An arginine on a helix of methylated-DNA--protein-cysteine methyltransferase, a DNA repair enzyme, was the most distinctive residue of this target site. Its side chain offered both a positive charge and a long stem for a binder to pack against.

The target sequence was: MQDQTYYTYLQSPIGWIEIESSSVGITSLRFTESEPQREKIENKITLQCKTELEEYFRKERKQFSVSLAPEGSEFQQKVWKALNEIPYGTTTSYGKIAEILGDPHAVRAVGKANGSNPIAIIVPCHRVIGASGNLTGYAWGLDKKQWLLKLEQAAFQTTLF

The starting binder, a 63-residue miniprotein, was: MSEAEVLDMLEWVWNWYLRNPEKVDPELEFLKDYLKEFPKDSPVYKKALEKYKIAKARKKAQQ

Backbone model:
């Protein structure tokens, strides 16, 4: 069978991270609330991913080279590919992504696809913010989104007291 | 998606049409979709209705 799933995890400055891959690329990268209890089954791809993430958190890496194989609809894949074009330390809006994809009306569908991104950080959904610069949502919480943007020195607005 | 995200997206598309006046949808289908989807007492519906009335008035003045 060619369906082996590889799995590892690491501790980051903002919490535990679980990483899954197929034989061809990373399929999932997500934050968890506590140390994972699942047994590690690593391959060269998950090990490379851990190394690149550690370098990213140390501010030594701005671009990832590990292979990605996220599963999703054709539209989701288009959105995630557009996200990968957002440079480190910059931001864009959901509407701008929709415009780049050729359909400004698809902004809500883009938002849904952005929120369903299975590979946090590496597919940089945290770099998509409100048109006015406000942080508007993040699958793993606005605190993590803000932390990642600050690490990258990206401009955004915090509307706090 | 949060209400704040939906409002931001509505405002973005509205402003996109302001920046692209040749692209104005005569039937205002973009705004009609919001009016159909959201409850009449919601902030999204109210914002969409406000903009819909503005857009209709503009088209009538241009006829």
């Amino acid at each position: 069978m060619q369906d082996q799933t590889y799995y590892t995890y690491l501790q980051s400055p903002i919490g535990w991270i679980e990483i899954e891959s197929s034989s061809v690329g990373i399929t999932s990268l997500r934050f968890t609330e506590s140390e994972p209890q699942r047994e590690k089954i690593e391959n060269k791809i998950t090990l490379q991913c851990k190394t690149e993430l550690e370098e990213y958190f140390r501010k030594e890496r701005k671009q990832f080279s590990v292979s990605l194989a996220p599963e999703g609809s054709e539209f989701q894949q288009k959105v995630w590919k557009a996200l990968n074009e957002i440079p480190y330390g910059t931001t864009t809006s959901y509407g701008k992504i929709a415009e780049i994809l050729g359909d400004p009306h698809a902004v809500r569908a883009v938002g849904k696809a952005n929120g369903s991104n299975p590979i946090a950080i590496i597919v940089p959904c945290h770099r998509v913010i409100g048109a006015s610069g406000n942080l508007t949502g993040y699958a793993w919480g606005l605190d993590k989104k803000q932390w990642l943007l600050k690490l990258e020195q990206a401009a955004f607005q915090t509307t706090l007291f | 998606m949060s209400e704040a995200e939906v409002l931001d997206m509505l405002e973005w598309v509205w402003n996109w049409y302001l920046r692209n006046p040749e692209k104005v949808d005569p039937e205002l289908e973009f705004l009609k979709d919001y009016l159909k989807e959201f409850p009449k007492d919601s902030p999204v519906y109210k914002k969409a209705l406000e903009k819909y009335k503005i857009a209709k008035a503009r088209k009538k003045a241009q006829q």

All structures and outcomes described here were predicted by computation, and none was checked by experiment.

The arginine, target Arg108, was surrounded by binder Met1, Met9, Tyr34 and Glu37. Along the binder's first helix, Glu5 hydrogen-bonded to target Tyr94, Asp8 bonded to the backbone of target Ala131, and Trp12 and Trp16 lay against target Pro104. Binder Tyr17 and Phe30 met His105 in the same target loop. Each new design was made by mutating the best design so far and was compared with it.

The first design combined Ala4 to Glu with Glu27 to Thr, and predicted binding was greatly improved. Neither position had held a steady contact before. Glu4, on the first helix, now hydrogen-bonded to target Asn134 and lay against Thr136, while Thr27, on the second helix, hydrogen-bonded to target His105. Binder Trp16 and Pro26 also settled against that histidine, although Tyr17 left it and Trp16 lost a hydrogen bond to target Glu99. New polar anchors at opposite ends of the site plausibly explained the gain, but their shares could not be separated. Both mutations were carried forward.

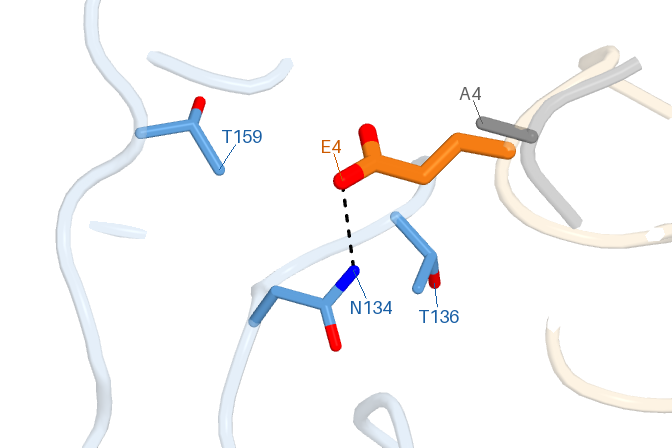
Ala4 to Glu near target Asn134 and Thr136, with the old side chain gray, the new one orange and target residues blue. Only one of the repeated predictions is pictured each time, with dashes for its possible hydrogen bonds; some don't hold up in repeat predictions, and the text doesn't count them.

Met9 to Glu, Thr27 to Ala and Tyr34 to Leu together ranked far worse. No reliable binding position was found, so only the old contacts offered clues. Met9 had nestled among target Tyr94, Val107 and Arg108, a largely nonpolar setting that would probably suit a carboxylate poorly. Alanine lacked the hydroxyl of Thr27, and leucine removed the ring that had rested on target Arg108.

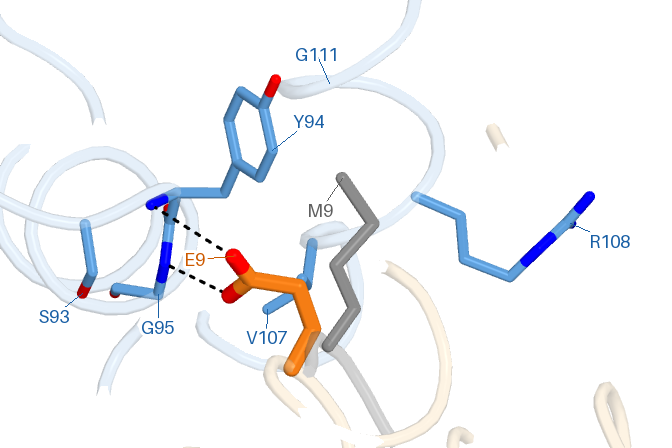
Met9 to Glu among target Tyr94, Val107, Arg108 and their neighbors.

With only Met9 to Glu and Thr27 to Ala, predicted binding was again greatly reduced, and the binder's placement remained uncertain. The mutation of Tyr34 was therefore not needed for the loss. Burying a charge at position 9 seemed a likely cause, but the contribution of Ala27 was not separated from it.

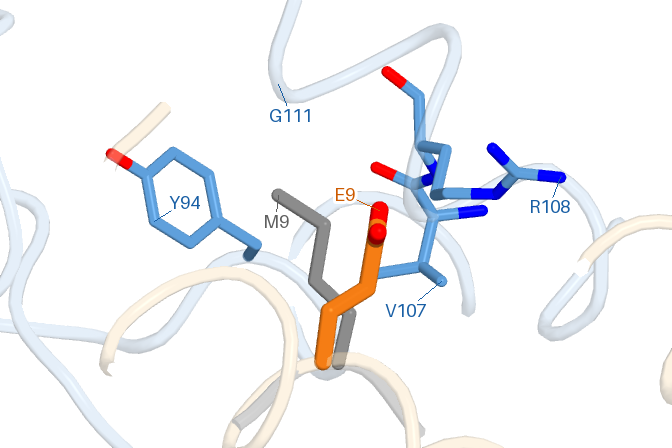
Met9 to Glu, laid onto the earlier design's pose, with target Tyr94, Val107, Arg108 and Gly111.

The combination of Trp16 to His, Phe30 to Trp and Phe38 to Asp was computed to be strongly unfavorable. The binder moved to a different pose. Position 16 left target Pro104 and His105 for the target's C-terminal tail, and position 30 left target His105 and Val107 for target Ser12, Pro13 and Phe57. In a binder loop, Phe38 had only grazed target Arg108, and Asp38 made no lasting contact. Resizing both rings around the histidine may have spoiled the original fit.

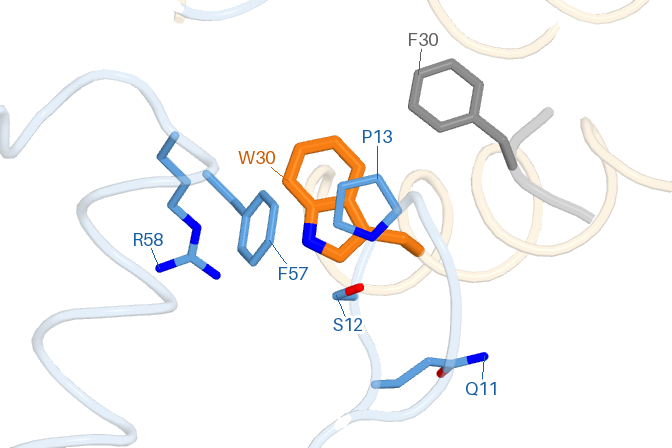
Phe30 to Trp, with the old binder laid onto the new pose, near target Ser12, Pro13 and Phe57.

A design carrying Val6 to Glu, Trp12 to Phe and Trp16 to Tyr, all on the first helix, ranked better. Val6 had scarcely reached target Arg108, whereas Glu6 formed a salt bridge with it. Phe12 kept the tryptophan's contacts with target Gly95, Glu99 and Pro104 and added Val107, while Tyr16 stayed on target Pro104 and His105. Binder Arg19 also paired with target Glu99. Added charge pairing and smaller rings that preserved the packing could each have helped. All three mutations joined the best design so far.

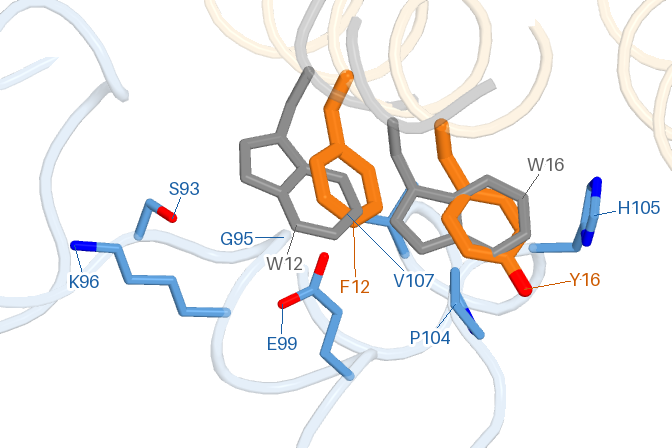
Trp12 to Phe and Trp16 to Tyr beside target Gly95, Glu99, Pro104, His105 and Val107.

Predicted binding was reduced by Glu3 to Asp together with Phe30 to Tyr. Position 3 had no steady target contact in either form, and Tyr30 touched target His105, Val107 and Arg108 just as Phe30 had. The contacts did not explain the result, although an added hydroxyl without a partner could have been costly to bury.

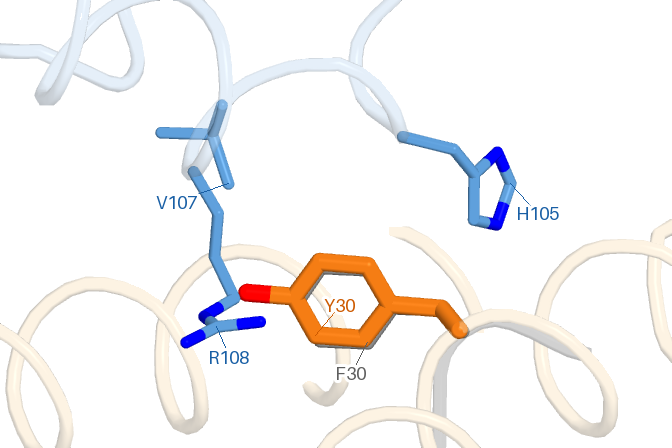
Phe30 to Tyr against target His105, Val107 and Arg108.

Glu6 to Asp, on its own, ranked worse. The salt bridge to target Arg108 disappeared, leaving Asp6 without a steady contact, and binder Asp8 slipped off target Gly130. Aspartate has the same charge as glutamate but is one methylene shorter, which suggested that this position needed reach as well as charge.

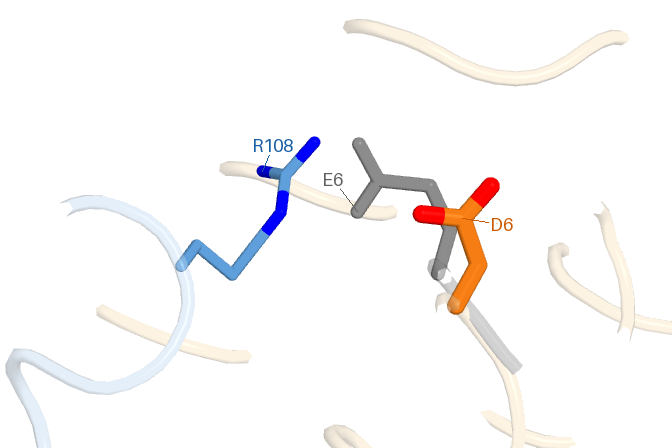
Glu6 to Asp beside target Arg108.

Glu6 to Leu, Tyr34 to Arg and Phe38 to Val were computed to be strongly unfavorable as a set. Leu6 packed against target Arg108 but could not form the salt bridge. Arg34 placed a positive charge beside the same arginine, where a neutral ring had been. Val38 lost even the glancing contact of Phe38, and binder Phe30 came away from target His105 and Arg108. Trading attraction for repulsion around the arginine was the likeliest explanation.

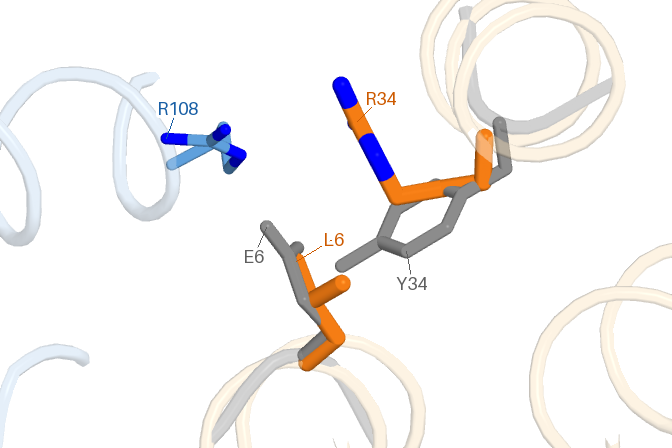
Tyr34 to Arg and Glu6 to Leu around target Arg108.

Glu4 to Asp left predicted binding essentially unchanged. The shorter side chain gave up the hydrogen bond to target Asn134 and rested on target Thr136 instead. That bond therefore appeared dispensable, or at least replaceable by nearby packing. Glu4 stayed in the best design so far.

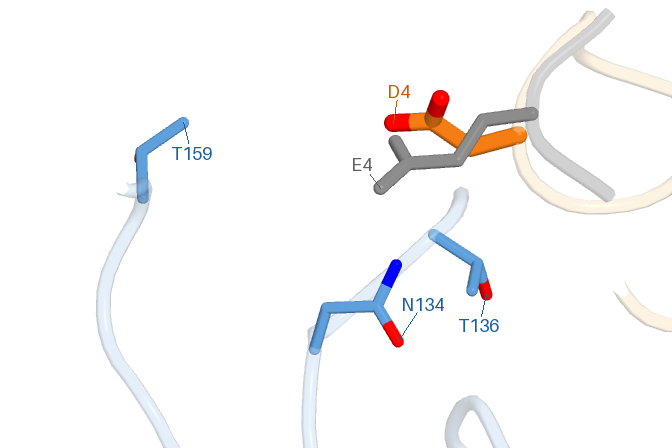
Glu4 to Asp near target Asn134 and Thr136.

When Glu4 to Asp was combined with Glu6 to Asp and Tyr16 to Asn, the design ranked far worse. It had no dependable pose. Alone, Asp4 had been neutral and Asp6 had carried a smaller penalty. The further loss pointed toward Asn16, which lacked a ring to cover target Pro104 and His105, although the mutations might also have compounded one another.

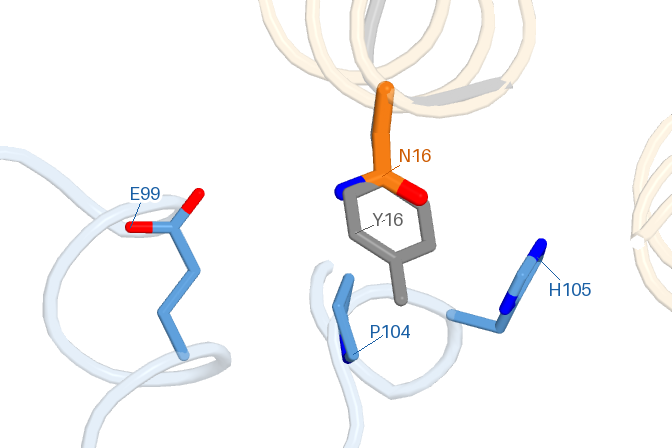
Tyr16 to Asn near target Glu99, Pro104 and His105.

The single mutation Tyr16 to Leu reduced predicted binding. Leucine still touched target Pro104 but no longer reached His105. Binder Thr27 also lost its hydrogen bond to that histidine, and Phe30 lost its packing there. A broad aromatic side chain at position 16 thus seemed to support the whole cluster around the histidine in a way that leucine could not.

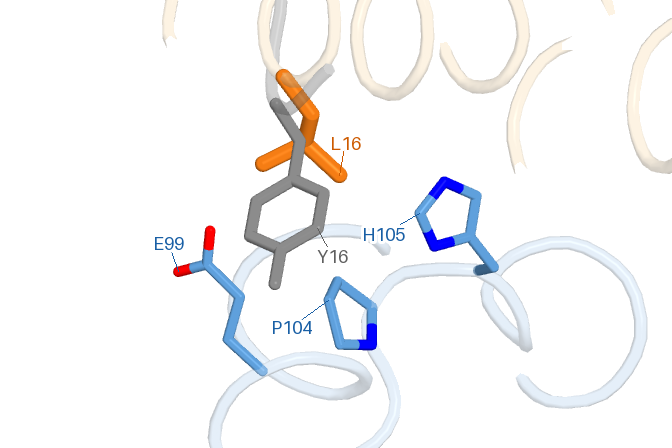
Tyr16 to Leu near target Glu99, Pro104 and His105.

Predicted binding was greatly reduced in the design with Glu4 to Ser, Tyr16 to Thr and Thr27 to Ser. No convincing pose emerged. Each side chain had become smaller, at positions that had met target Asn134, Pro104 and His105. Losing the ring at position 16 fitted the earlier results, but the two serines could not be cleared of a role.

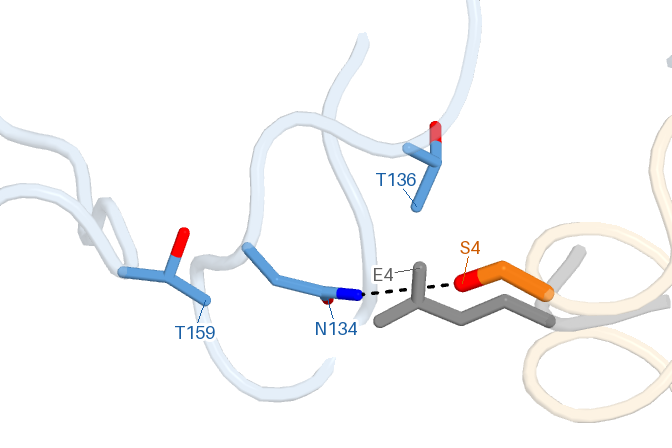
Glu4 to Ser near target Asn134 and Thr136.

Val13 to Arg, Phe30 to Tyr and Tyr34 to Phe together ranked far worse. On the first helix, Arg13 hydrogen-bonded to target His105, where valine had simply packed. However, Tyr30 no longer touched target His105 or Val107, binder Pro26 and Thr27 lost their hold on the histidine, and the salt bridge from binder Arg19 to target Glu99 broke. Phe34 remained on target Arg108. The long arginine or the added hydroxyl may have crowded the cluster, at a cost that the new bond did not repay.

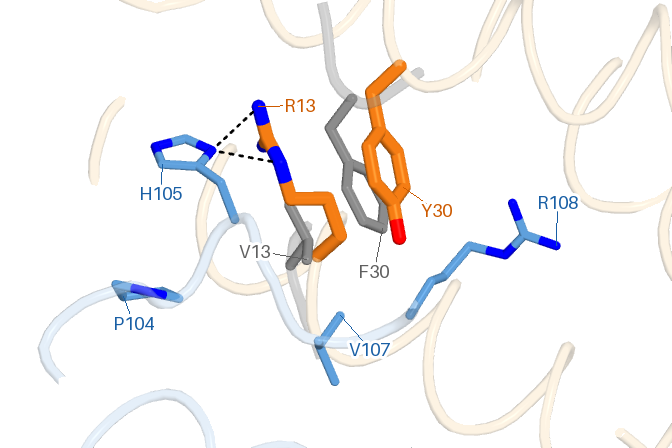
Phe30 to Tyr and Val13 to Arg beside target Pro104, His105, Val107 and Arg108.

The pair Phe12 to Tyr and Val13 to Ser was computed to be strongly unfavorable. Tyr12 kept the packing of phenylalanine and added a hydrogen bond to target Glu99. Ser13, however, only brushed target His105, and binder Thr27 and Phe30 lost their contacts with it. Once again, an extra hydrogen bond came with a loosened histidine cluster. The loss of valine's nonpolar bulk was a plausible cause, though it was not isolated.

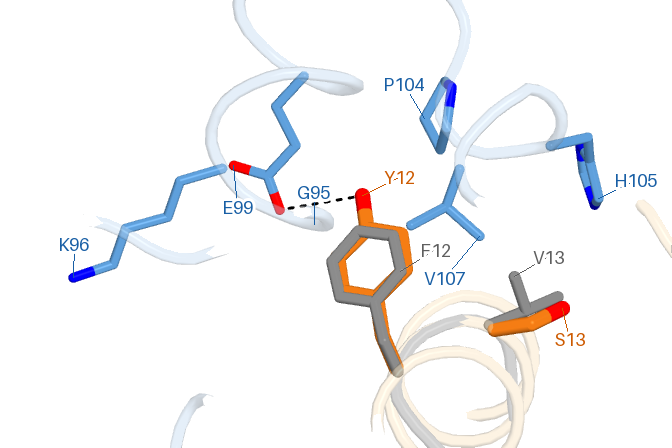
Phe12 to Tyr and Val13 to Ser near target Glu99, Pro104, His105 and Val107.

Met1 to Phe with Glu37 to Asp greatly reduced predicted binding. At the binder's N-terminus, Phe1 stayed on target Gly111 and Lys112 but lost Arg108. Asp37, on the second helix, kept the salt bridge to that arginine. Binder Glu5 stopped packing against target Tyr94 and bonded to the backbone of target Gly137. A rigid ring may have fitted less well than flexible methionine, but these modest shifts did not fully explain so large a loss.

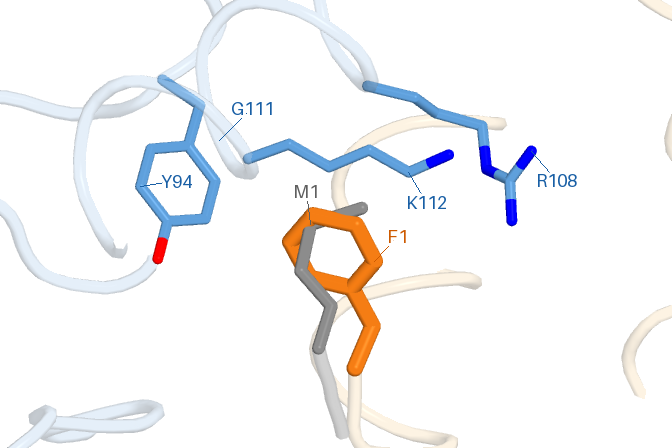
Met1 to Phe beside target Tyr94, Arg108, Gly111 and Lys112.

Glu5 to Leu, made alone, improved predicted binding. Glutamate had both packed against and hydrogen-bonded to target Tyr94 and Thr136, and leucine kept only the packing. The glutamate's bonds probably had not repaid the cost of stripping water from its charge, whereas leucine could cover the aromatic ring and the threonine without that penalty. Leu5 was carried forward.

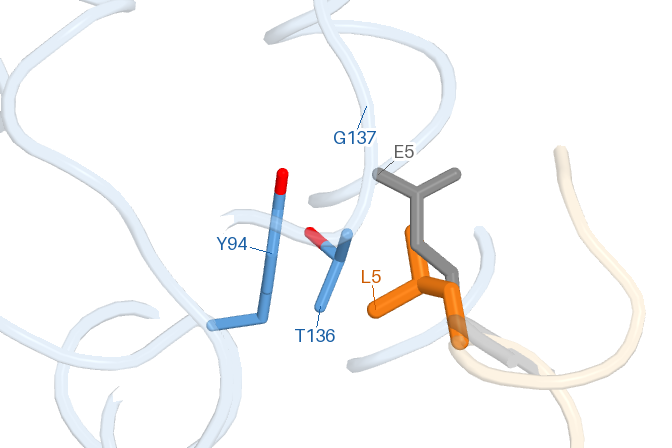
Glu5 to Leu beside target Tyr94, Thr136 and Gly137.

A design with Asp8 to Ser and Met9 to His ranked far worse. It could not be placed on the target with confidence. Asp8 had hydrogen-bonded to the backbone of target Ala131, which the shorter serine might not have reached. Histidine put a rigid, polar ring where methionine had fitted among target Tyr94, Val107 and Arg108. This echoed the Glu9 designs, although position 9 was never mutated alone.

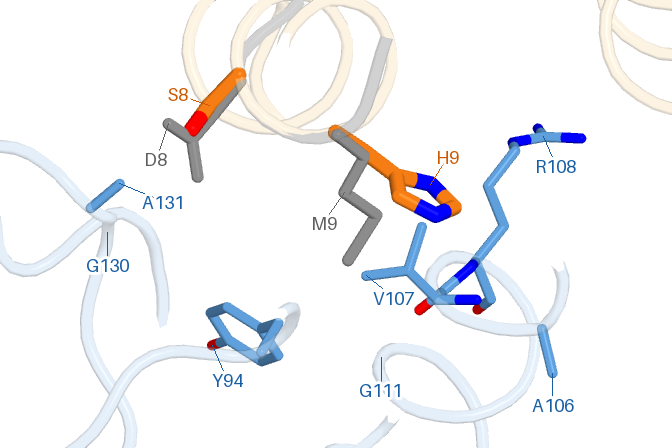
Met9 to His and Asp8 to Ser, laid onto the earlier design's pose, with target Tyr94, Val107, Arg108 and Ala131.

The best design overall carried Ala4 to Glu, Glu5 to Leu, Val6 to Glu, Trp12 to Phe, Trp16 to Tyr and Glu27 to Thr. It ranked far better than the start, and its interface was predicted with confidence.

Its sequence was: MSEELELDMLEFVWNYYLRNPEKVDPTLEFLKDYLKEFPKDSPVYKKALEKYKIAKARKKAQQ

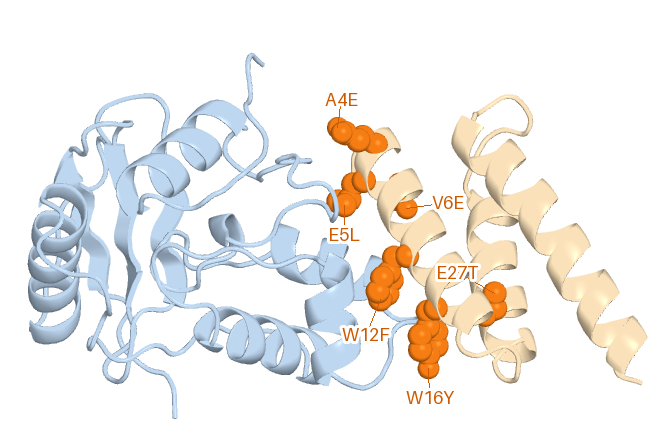
The final complex, with the target pale blue, the binder pale orange and the side chains that differ from the start as orange spheres.

The predictions favored a binder with a nonpolar center and acidic side chains around target Arg108. Leu5 and Met9 covered target Tyr94, and Phe12 lay over target Pro104 and Val107. The arginine paired with binder Glu6, where glutamate's length appeared to matter, and with Glu37, while Met1, Met9, Phe30 and Tyr34 packed against it. Target His105 was best served by a large aromatic residue at binder position 16, supported by Val13, Pro26, Phe30 and the hydrogen bond from Thr27. At the edge, Asp8 held the backbone of target Ala131, and position 4 accepted either acidic residue.

The predictions argued most directly against a charge at position 5 in place of leucine, a shortened acid at position 6 and loss of the ring at position 16. Designs with several mutations also suggested avoiding polar residues at positions 9 and 13, tyrosine or tryptophan at position 30, and positive charge beside target Arg108. Throughout, they favored keeping the packing around the target's histidine and arginine over simply adding hydrogen bonds.